A lone tryptophan sits on one of the strands that form the binding site on our target, large ribosomal subunit protein bL21 from Chloroflexota. Facing it is a 72-residue minibinder. Every structure here, and every gain, loss or tie, is a computational estimate rather than a measurement.

Target sequence: MEKTTGSVVFQIGSKQYKADVGDLIQVELMHADVGDSVDIPQVLMVTADNKVWLGDPFVDGAQVKADVDSHGKHKKLIVFKYKNKTRYRRKQGHRQNYTALRIKEIVTPV

Starting binder: GPPEIEVDKNGTKTIPIDDLEALRRVLEEIERELEELRRRGGDPEYYRTLRMHRLFLREIIRERERRRAEEQ

This is the structural model for those sequences.
């Protein structure tokens, strides 16, 4: 028995994500508190219960339930320049914020 | 009987996951639609959706084909 819990492709904002139940995935920052449960209604595809649902563009009646695990920032790039002696070090912090979601449940249409 | 693809009032298609012929047929339809959109243009969001559908269906078909090989 393989992938009994199913897989889903869903959309948050302008980005699309693929996940299975139990996955911890990083998505664009959501304004929800760590520990909150969130429902994701824009589901593009779902596999579960021996079926595939393909939306046009969304599968009506489907949603992904997830818990907010954490918020964070992606790694910063640090670039050093030695040749010119004009800039010893350049440190650029870019805020590429994310929310880590734990995928708890994929709700399929009846 | 022939495989059945159900389409609801919102355009959602439902396909039995072990029906390789139906899965392949839908994938071919998506491939044709993607090629048409590349030629004539269209809604970028719809194009992205179809590309995601194509990728996901390809993965499903590969997994089903792998399972069938293991059963032999």
């Amino acid at each position: 028995m393989e992938k009994t819990t199913g897989s889903v492709v869903f959309q948050i904002g302008s980005k699309q994500y693929k996940a299975d139940v139990g996955d911890l995935i990083q998505v664009e920052l959501m304004h929800a508190d760590v520990g909150d449960s969130v429902d994701i209604p824009q589901v593009l595809m779902v596999t579960a219960d021996n079926k595939v649902w393909l939306g046009d563009p969304f599968v009506d009646g489907a949603q992904v339930k997830a818990d907010v695990d954490s918020h964070g920032k992606h790694k910063k790039l640090i670039v050093f320049k030695y040749k010119n002696k004009t800039r010893y070090r350049r440190k650029q912090g870019h805020r590429q914020n994310y929310t880590a979601l734990r995928i708890k449940e994929i709700v399929t249409p009846v | 009987g022939p495989p059945e693809i159900e389409v609801d009032k919102n355009g959602t298609k439902t396909i039995p996951i072990d029906d390789l012929e139906a899965l392949r047929r839908v994938l071919e339809e998506i491939e044709r639609e993607l090629e048409e959109l590349r030629r004539r243009g269209g809604d970028p969001e719809y194009y992205r959706t179809l590309r995601m559908h194509r990728l996901f269906l390809r993965e499903i078909i590969r997994e089903r084909e792998r399972r069938r090989a293991e059963e032999q």

In the starting model, the binder's second strand and the following loop form backbone hydrogen bonds with target Asn50, Val52 and Leu54, while binder Thr12 and Thr14 rest against that tryptophan, Trp53. The binder's second helix lies across a neighbouring surface that includes target Val9, Met45 and Pro57. Each round makes two swaps in the reference, the best binder so far, and is judged against it.

## Round 1

What happens with tyrosine in place of Thr14 and isoleucine in place of Thr49? Predicted binding is reduced. On the strand, tyrosine meets the same target residues as threonine, Lys51 and Trp53. On the helix, isoleucine keeps target Pro57 and adds Leu44. Elsewhere, binder Asn10 loses target Asp60, and binder Thr12 trades target Val59 for Pro109, changes that may outweigh the added packing.

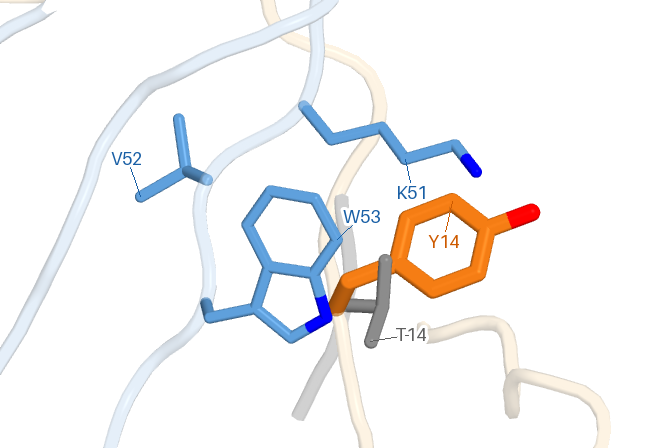
Tyrosine (orange) in place of Thr14 (gray), with target Lys51, Val52 and Trp53 (blue). Throughout, dashed lines are the polar contacts of just the one model drawn; some don't hold up in repeat predictions, and the text doesn't count them.

## Round 2

How does the binder fare with threonine in place of Ile15 and tyrosine in place of Leu57? It is predicted to bind far more weakly. In the reference, strand residue Ile15 lies against target Leu54, and helix residue Leu57 grazes target Met45 and Leu54. Added polarity or bulk may suit this greasy patch poorly, but the variant cannot be placed reliably, so its contacts are unknown.

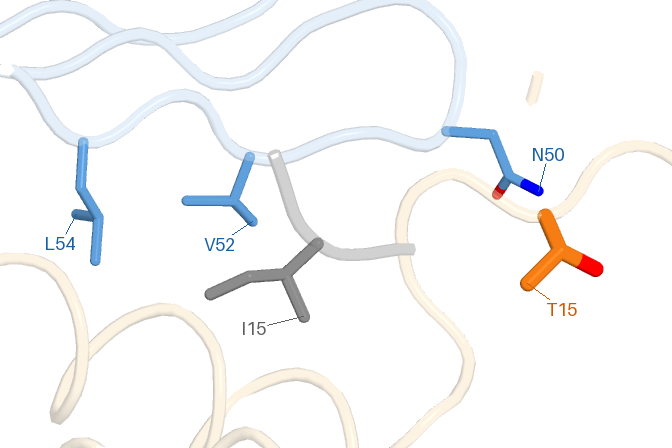
Threonine in place of Ile15, overlaid on the reference pose, with target Asn50, Val52 and Leu54.

## Round 3

What about leucine in place of Ile15 and serine in place of His53? Predicted binding is essentially unchanged. Leucine keeps the backbone bond to target Val52 and shifts its packing there from Leu54. Serine, on the helix, loses histidine's hydrogen bond to the backbone of target Leu44 and most of its packing. New contacts from binder Tyr46 to target Asp56 and Pro57 may compensate. The starting design remains the reference.

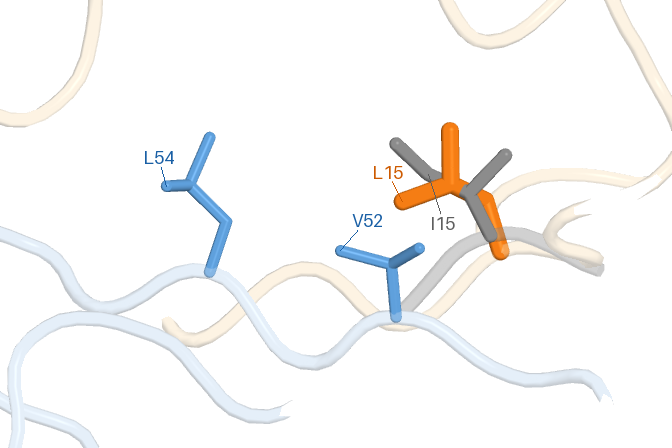
Leucine in place of Ile15, with target Val52 and Leu54.

## Round 4

What follows from asparagine in place of Pro16 and lysine in place of Glu33? This is a better predicted binder, and it becomes the reference. Strand position 16 only brushes target Asn50 either way, and position 33, on the first helix, has no lasting target contact. Binder Lys13 takes over from Ile15 in packing against target Leu54, and binder Thr49 gains a hydrogen bond to target Gln16. The swapped residues' own contacts do not explain the gain.

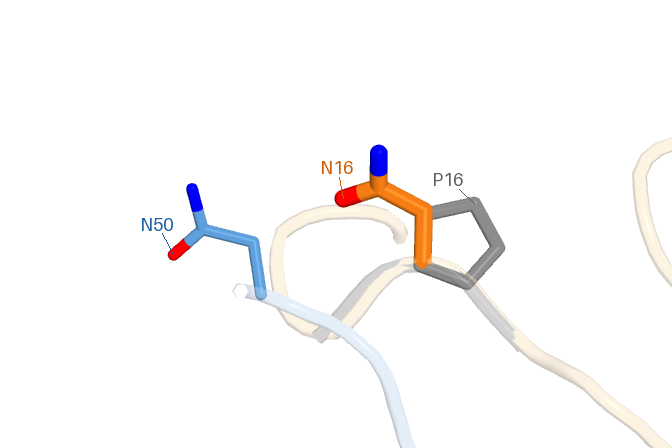
Asparagine in place of Pro16, with target Asn50.

## Round 5

How do isoleucine in place of Thr14 and leucine in place of Ile17 compare? Predicted binding stays about level, so neither is kept. Position 14 shifts from target Lys51 to Trp53. In the loop, leucine preserves the backbone bond to target Asn50 and the packing against Asn50 and Val52, adding Lys51. Similar hydrophobic side chains seem to do similar work here.

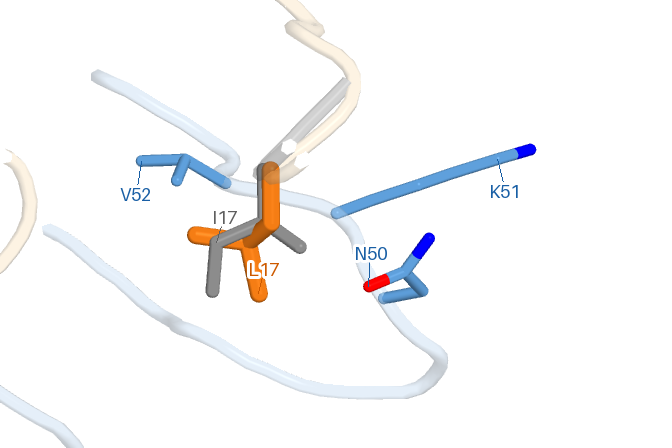
Leucine in place of Ile17, with target Asn50, Lys51 and Val52.

## Round 6

What is the effect of glycine in place of Asn10 and tyrosine in place of Lys13? The pair is expected to hurt badly. In the reference, Asn10 hydrogen-bonds to target Asp60, and Lys13 pairs its backbone with target Leu54. A more flexible loop or a bulky ring could unsettle the strand pairing, though the variant gives no trustworthy arrangement in which to check.

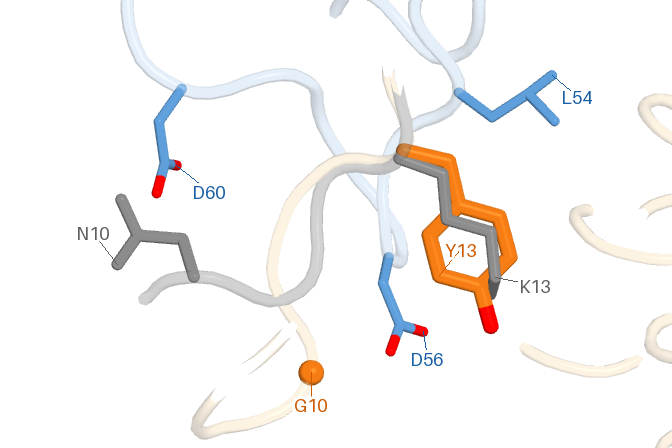
Tyrosine in place of Lys13 and glycine in place of Asn10, with target Leu54, Asp56 and Asp60.

## Round 7

Where do asparagine in place of Thr14 and lysine in place of Met52 lead? They give a poorer predicted binder. Position 14 moves from target Lys51 to Trp53, while lysine, on the helix, keeps methionine's contacts with target Val9 and Gln16. Binder His53 loses its packing against target Leu44. A charge beside hydrophobic Val9 may be costly, as may asparagine's weaker preference for strands.

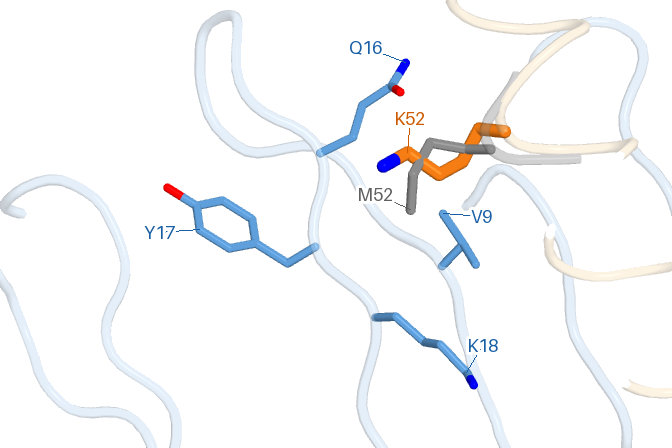
Lysine in place of Met52, with target Val9, Gln16, Tyr17 and Lys18.

## Round 8

What comes of isoleucine in place of Met52 and glutamine in place of His53? The design is predicted to bind more tightly, and both swaps enter the reference. Isoleucine still touches target Val9 and Gln16. Glutamine keeps the hydrogen bond to the target backbone at Leu44 and adds one at Gly55, while staying against Met45 and Leu54. Its flexible amide plausibly fits these backbone groups better, although isoleucine may also contribute.

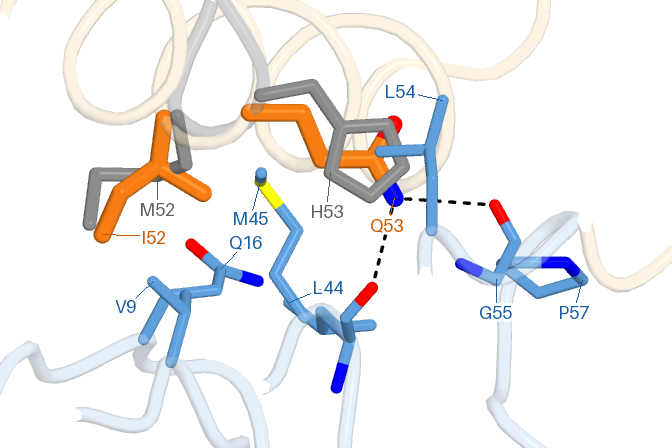
Glutamine in place of His53 and isoleucine in place of Met52, with target Val9, Gln16, Leu44 and Gly55.

## Round 9

What happens with leucine in place of Ile15 and histidine in place of Gln53? Together they are predicted to weaken binding. Leucine retains the backbone bond to target Val52 and adds contact with Leu54. Histidine touches target Gly55 but does not hydrogen-bond to it. That supports a role for glutamine's bond, without isolating it.

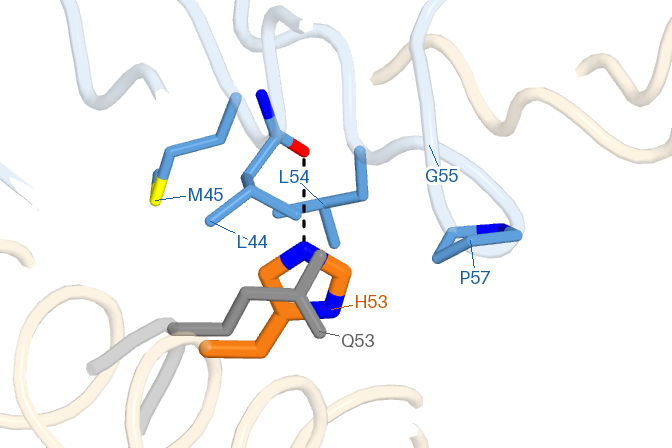
Histidine in place of Gln53, with target Leu44, Met45, Leu54 and Gly55.

## Round 10

How about aspartate in place of Glu45 and arginine in place of Leu57, both on the second helix? Predicted binding is greatly reduced. The shorter aspartate loses the hydrogen bond to target Gln11, and arginine gives up leucine's light touch on target Met45. Binder Gln53 also loses its bond to target Leu44. Both rounds that replace Leu57 go badly, hinting that it helps seat the helix, though neither tests it alone.

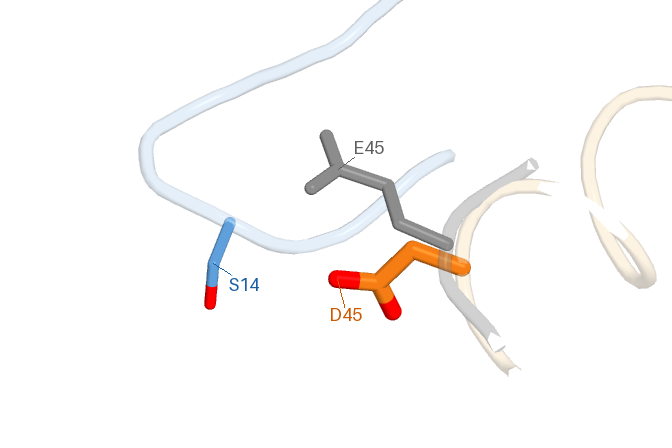
Aspartate in place of Glu45, with the reference overlaid on the new pose and target Ser14 drawn.

## Round 11

What do tyrosine in place of Ile52 and isoleucine in place of Gln53 do? The variant is predicted to bind more weakly. Tyrosine keeps target Val9 and Gln16 as neighbours. Isoleucine rests against target Leu44 and Leu54, but its hydrocarbon side chain cannot make glutamine's hydrogen bonds, a likely cost. Binder Thr49 also slips off target Pro57.

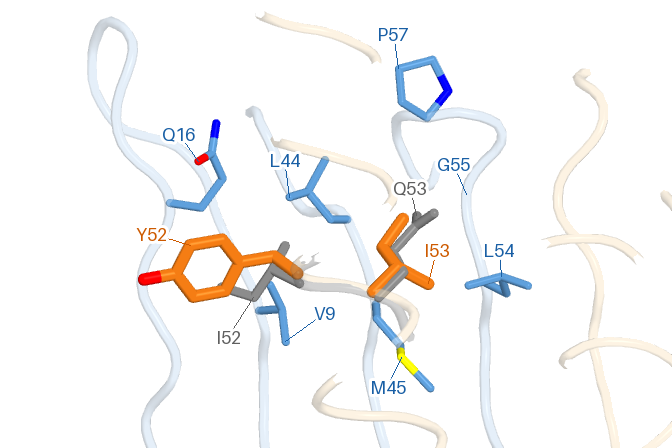
Isoleucine in place of Gln53 and tyrosine in place of Ile52, with target Val9, Gln16, Leu44 and Leu54.

## Round 12

What results from methionine in place of Lys13 and glutamate in place of Phe56? Predicted binding hardly moves, and the reference stands. Methionine preserves both the backbone bond and the packing with target Leu54. On the helix, glutamate loses the ring's contacts with target Ser7 and Thr47 but forms a salt bridge with Lys18. The charge pair may offset the lost packing.

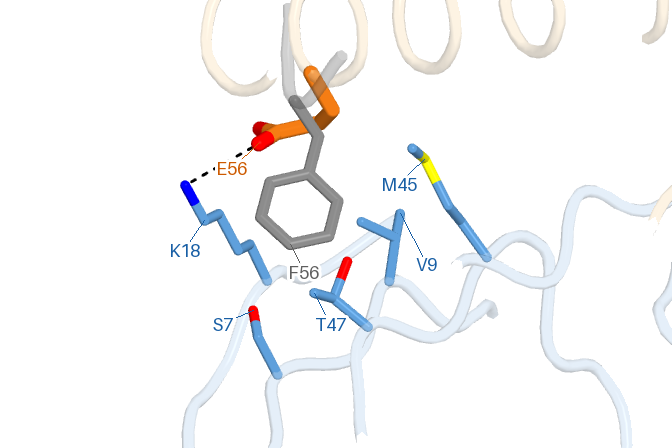
Glutamate in place of Phe56, with target Ser7, Val9, Lys18, Met45 and Thr47.

## Round 13

How does the design respond to glutamate in place of Asn16 and leucine in place of Thr49? Predicted binding is improved, making this the new reference. Glutamate lies against target Lys51, an opposite charge. Leucine keeps target Leu44 and Pro57 and extends to Gln16 and Phe58, perhaps filling this largely hydrophobic patch better. Binder Arg48 and Gln53 gain hydrogen bonds to target Gln16 and the Pro57 backbone, respectively, while binder Glu45 loses its bond to target Gln11. Either swap could be responsible.

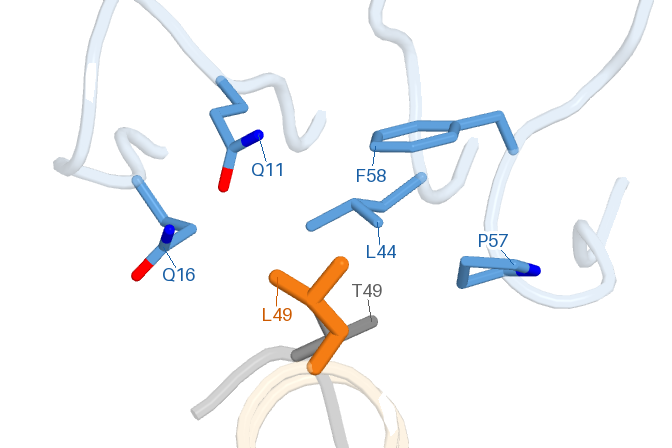
Leucine in place of Thr49, with target Gln16, Leu44, Pro57 and Phe58.

## Round 14

What about threonine in place of Glu16 and lysine in place of Tyr46? These swaps are expected to hurt. Threonine leaves target Lys51 and only skims Asn50. On the helix, lysine makes a salt bridge to target Asp56 but forfeits tyrosine's packing against Asp56 and Pro57. Binder Lys33 loses its own bridge to Asp56, so the new pairing may merely replace an existing one.

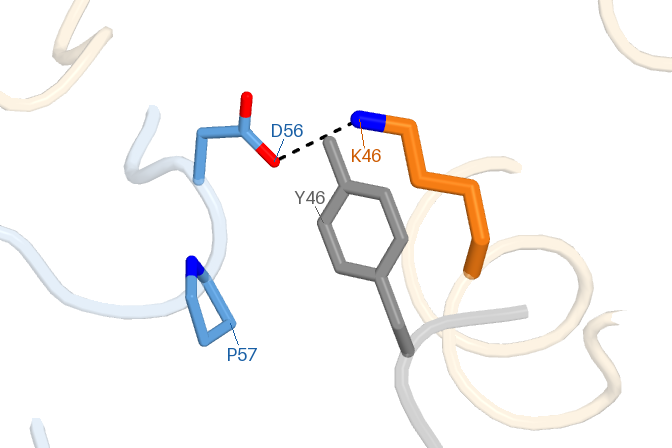
Lysine in place of Tyr46, with target Asp56 and Pro57.

## Round 15

What follows from leucine in place of Ile17 and tyrosine in place of Gln53? The result is a poorer predicted binder. Leucine reproduces isoleucine's contacts with target Asn50 and Val52. Tyrosine still bonds to the target backbone at Gly55 and Pro57 but not at Leu44, and binder Lys33 and Tyr46 both lose hold of target Asp56. The large ring may disturb the fit around this target loop.

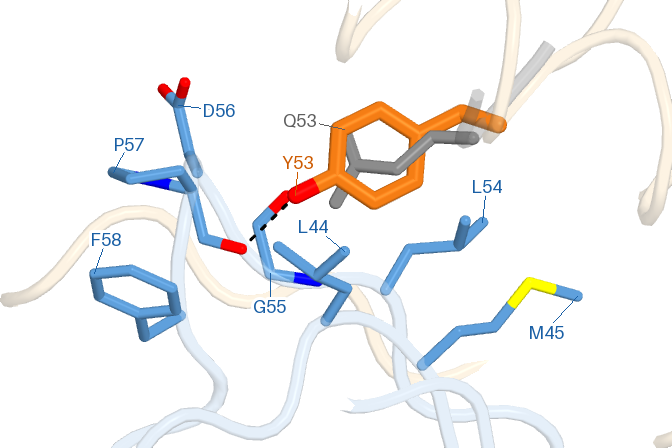
Tyrosine in place of Gln53, with target Leu44, Gly55, Asp56 and Pro57.

## Round 16

How do valine in place of Lys33 and tyrosine in place of Arg48 fare? They leave predicted binding about the same and are not carried forward. Valine drops the salt bridge to target Asp56. Tyrosine, on the second helix, hydrogen-bonds to target Gln16 as arginine does and also leans against it. The effects may cancel, or both may be small.

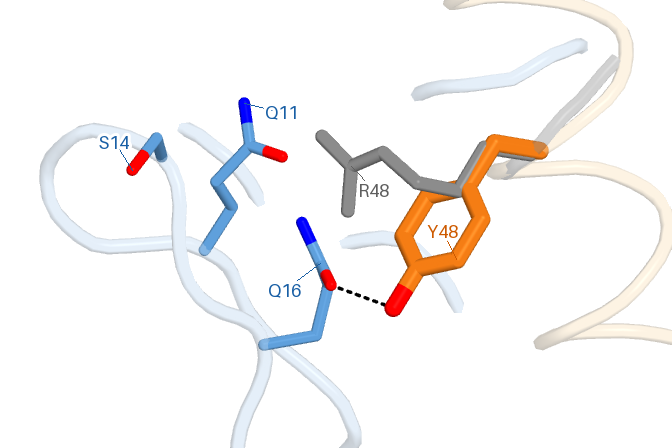
Tyrosine in place of Arg48, with target Gln11, Ser14 and Gln16.

## Round 17

What happens with aspartate in place of Glu16 and glutamate in place of Arg48? Predicted binding is roughly unchanged, and the reference holds. Aspartate exchanges packing against target Lys51 for a hydrogen bond to Asn50, which binder Asp18 now also engages. This may balance the loss of arginine's bond to target Gln16.

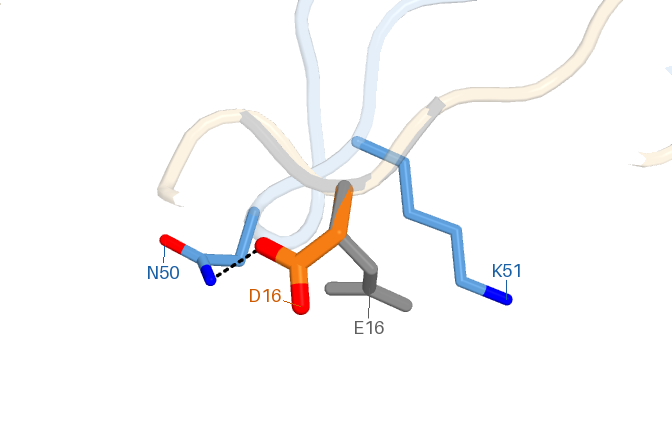
Aspartate in place of Glu16, with target Asn50 and Lys51.

## What the predictions favor

The best design is the reference from round 13, a far better predicted binder than the start. It carries Glu16, Lys33, Leu49, Ile52 and Gln53, and its interface is modelled with confidence.

Final binder: GPPEIEVDKNGTKTIEIDDLEALRRVLEEIERKLEELRRRGGDPEYYRLLRIQRLFLREIIRERERRRAEEQ

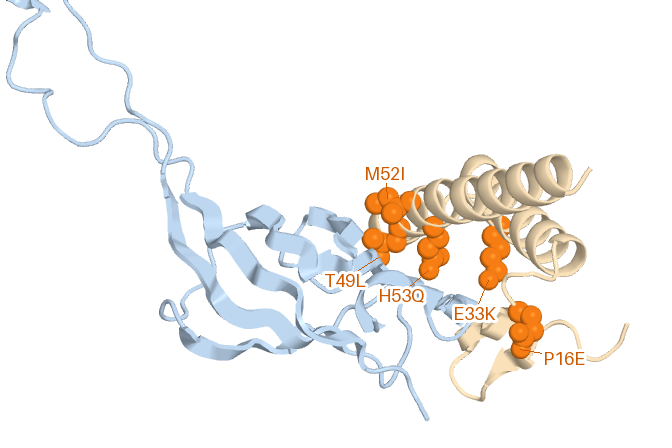
The final complex, with the target pale blue, the binder pale orange and side chains that differ from the start as orange spheres.

Because swaps come in pairs, preferences at single positions are inferences. The predictions favor backbone pairing from binder positions 13, 15 and 17 to target Leu54, Val52 and Asn50, with aliphatic side chains at 15 and 17. Binder Thr12 and Thr14 cover target Trp53, and either acidic residue suits position 16.

On the second helix, they favor glutamine at 53, bonding to the target backbone at Leu44, Gly55 and Pro57. Around it belong leucine at 49 against target Leu44, Pro57 and Phe58, isoleucine at 52 beside target Gln16, and tyrosine at 46 over target Asp56 and Pro57. Position 56 accepts either phenylalanine for packing or glutamate paired with target Lys18.

The predictions argue against isoleucine or tyrosine at 53, lysine or tyrosine at 52, and lysine at 46. Hydrophobicity alone is no guarantee at 49, where isoleucine appears in a poorer design. The steepest predicted losses accompany threonine at 15, glycine at 10 with tyrosine at 13, aspartate at 45, and replacement of Leu57, even though that leucine scarcely reaches the target.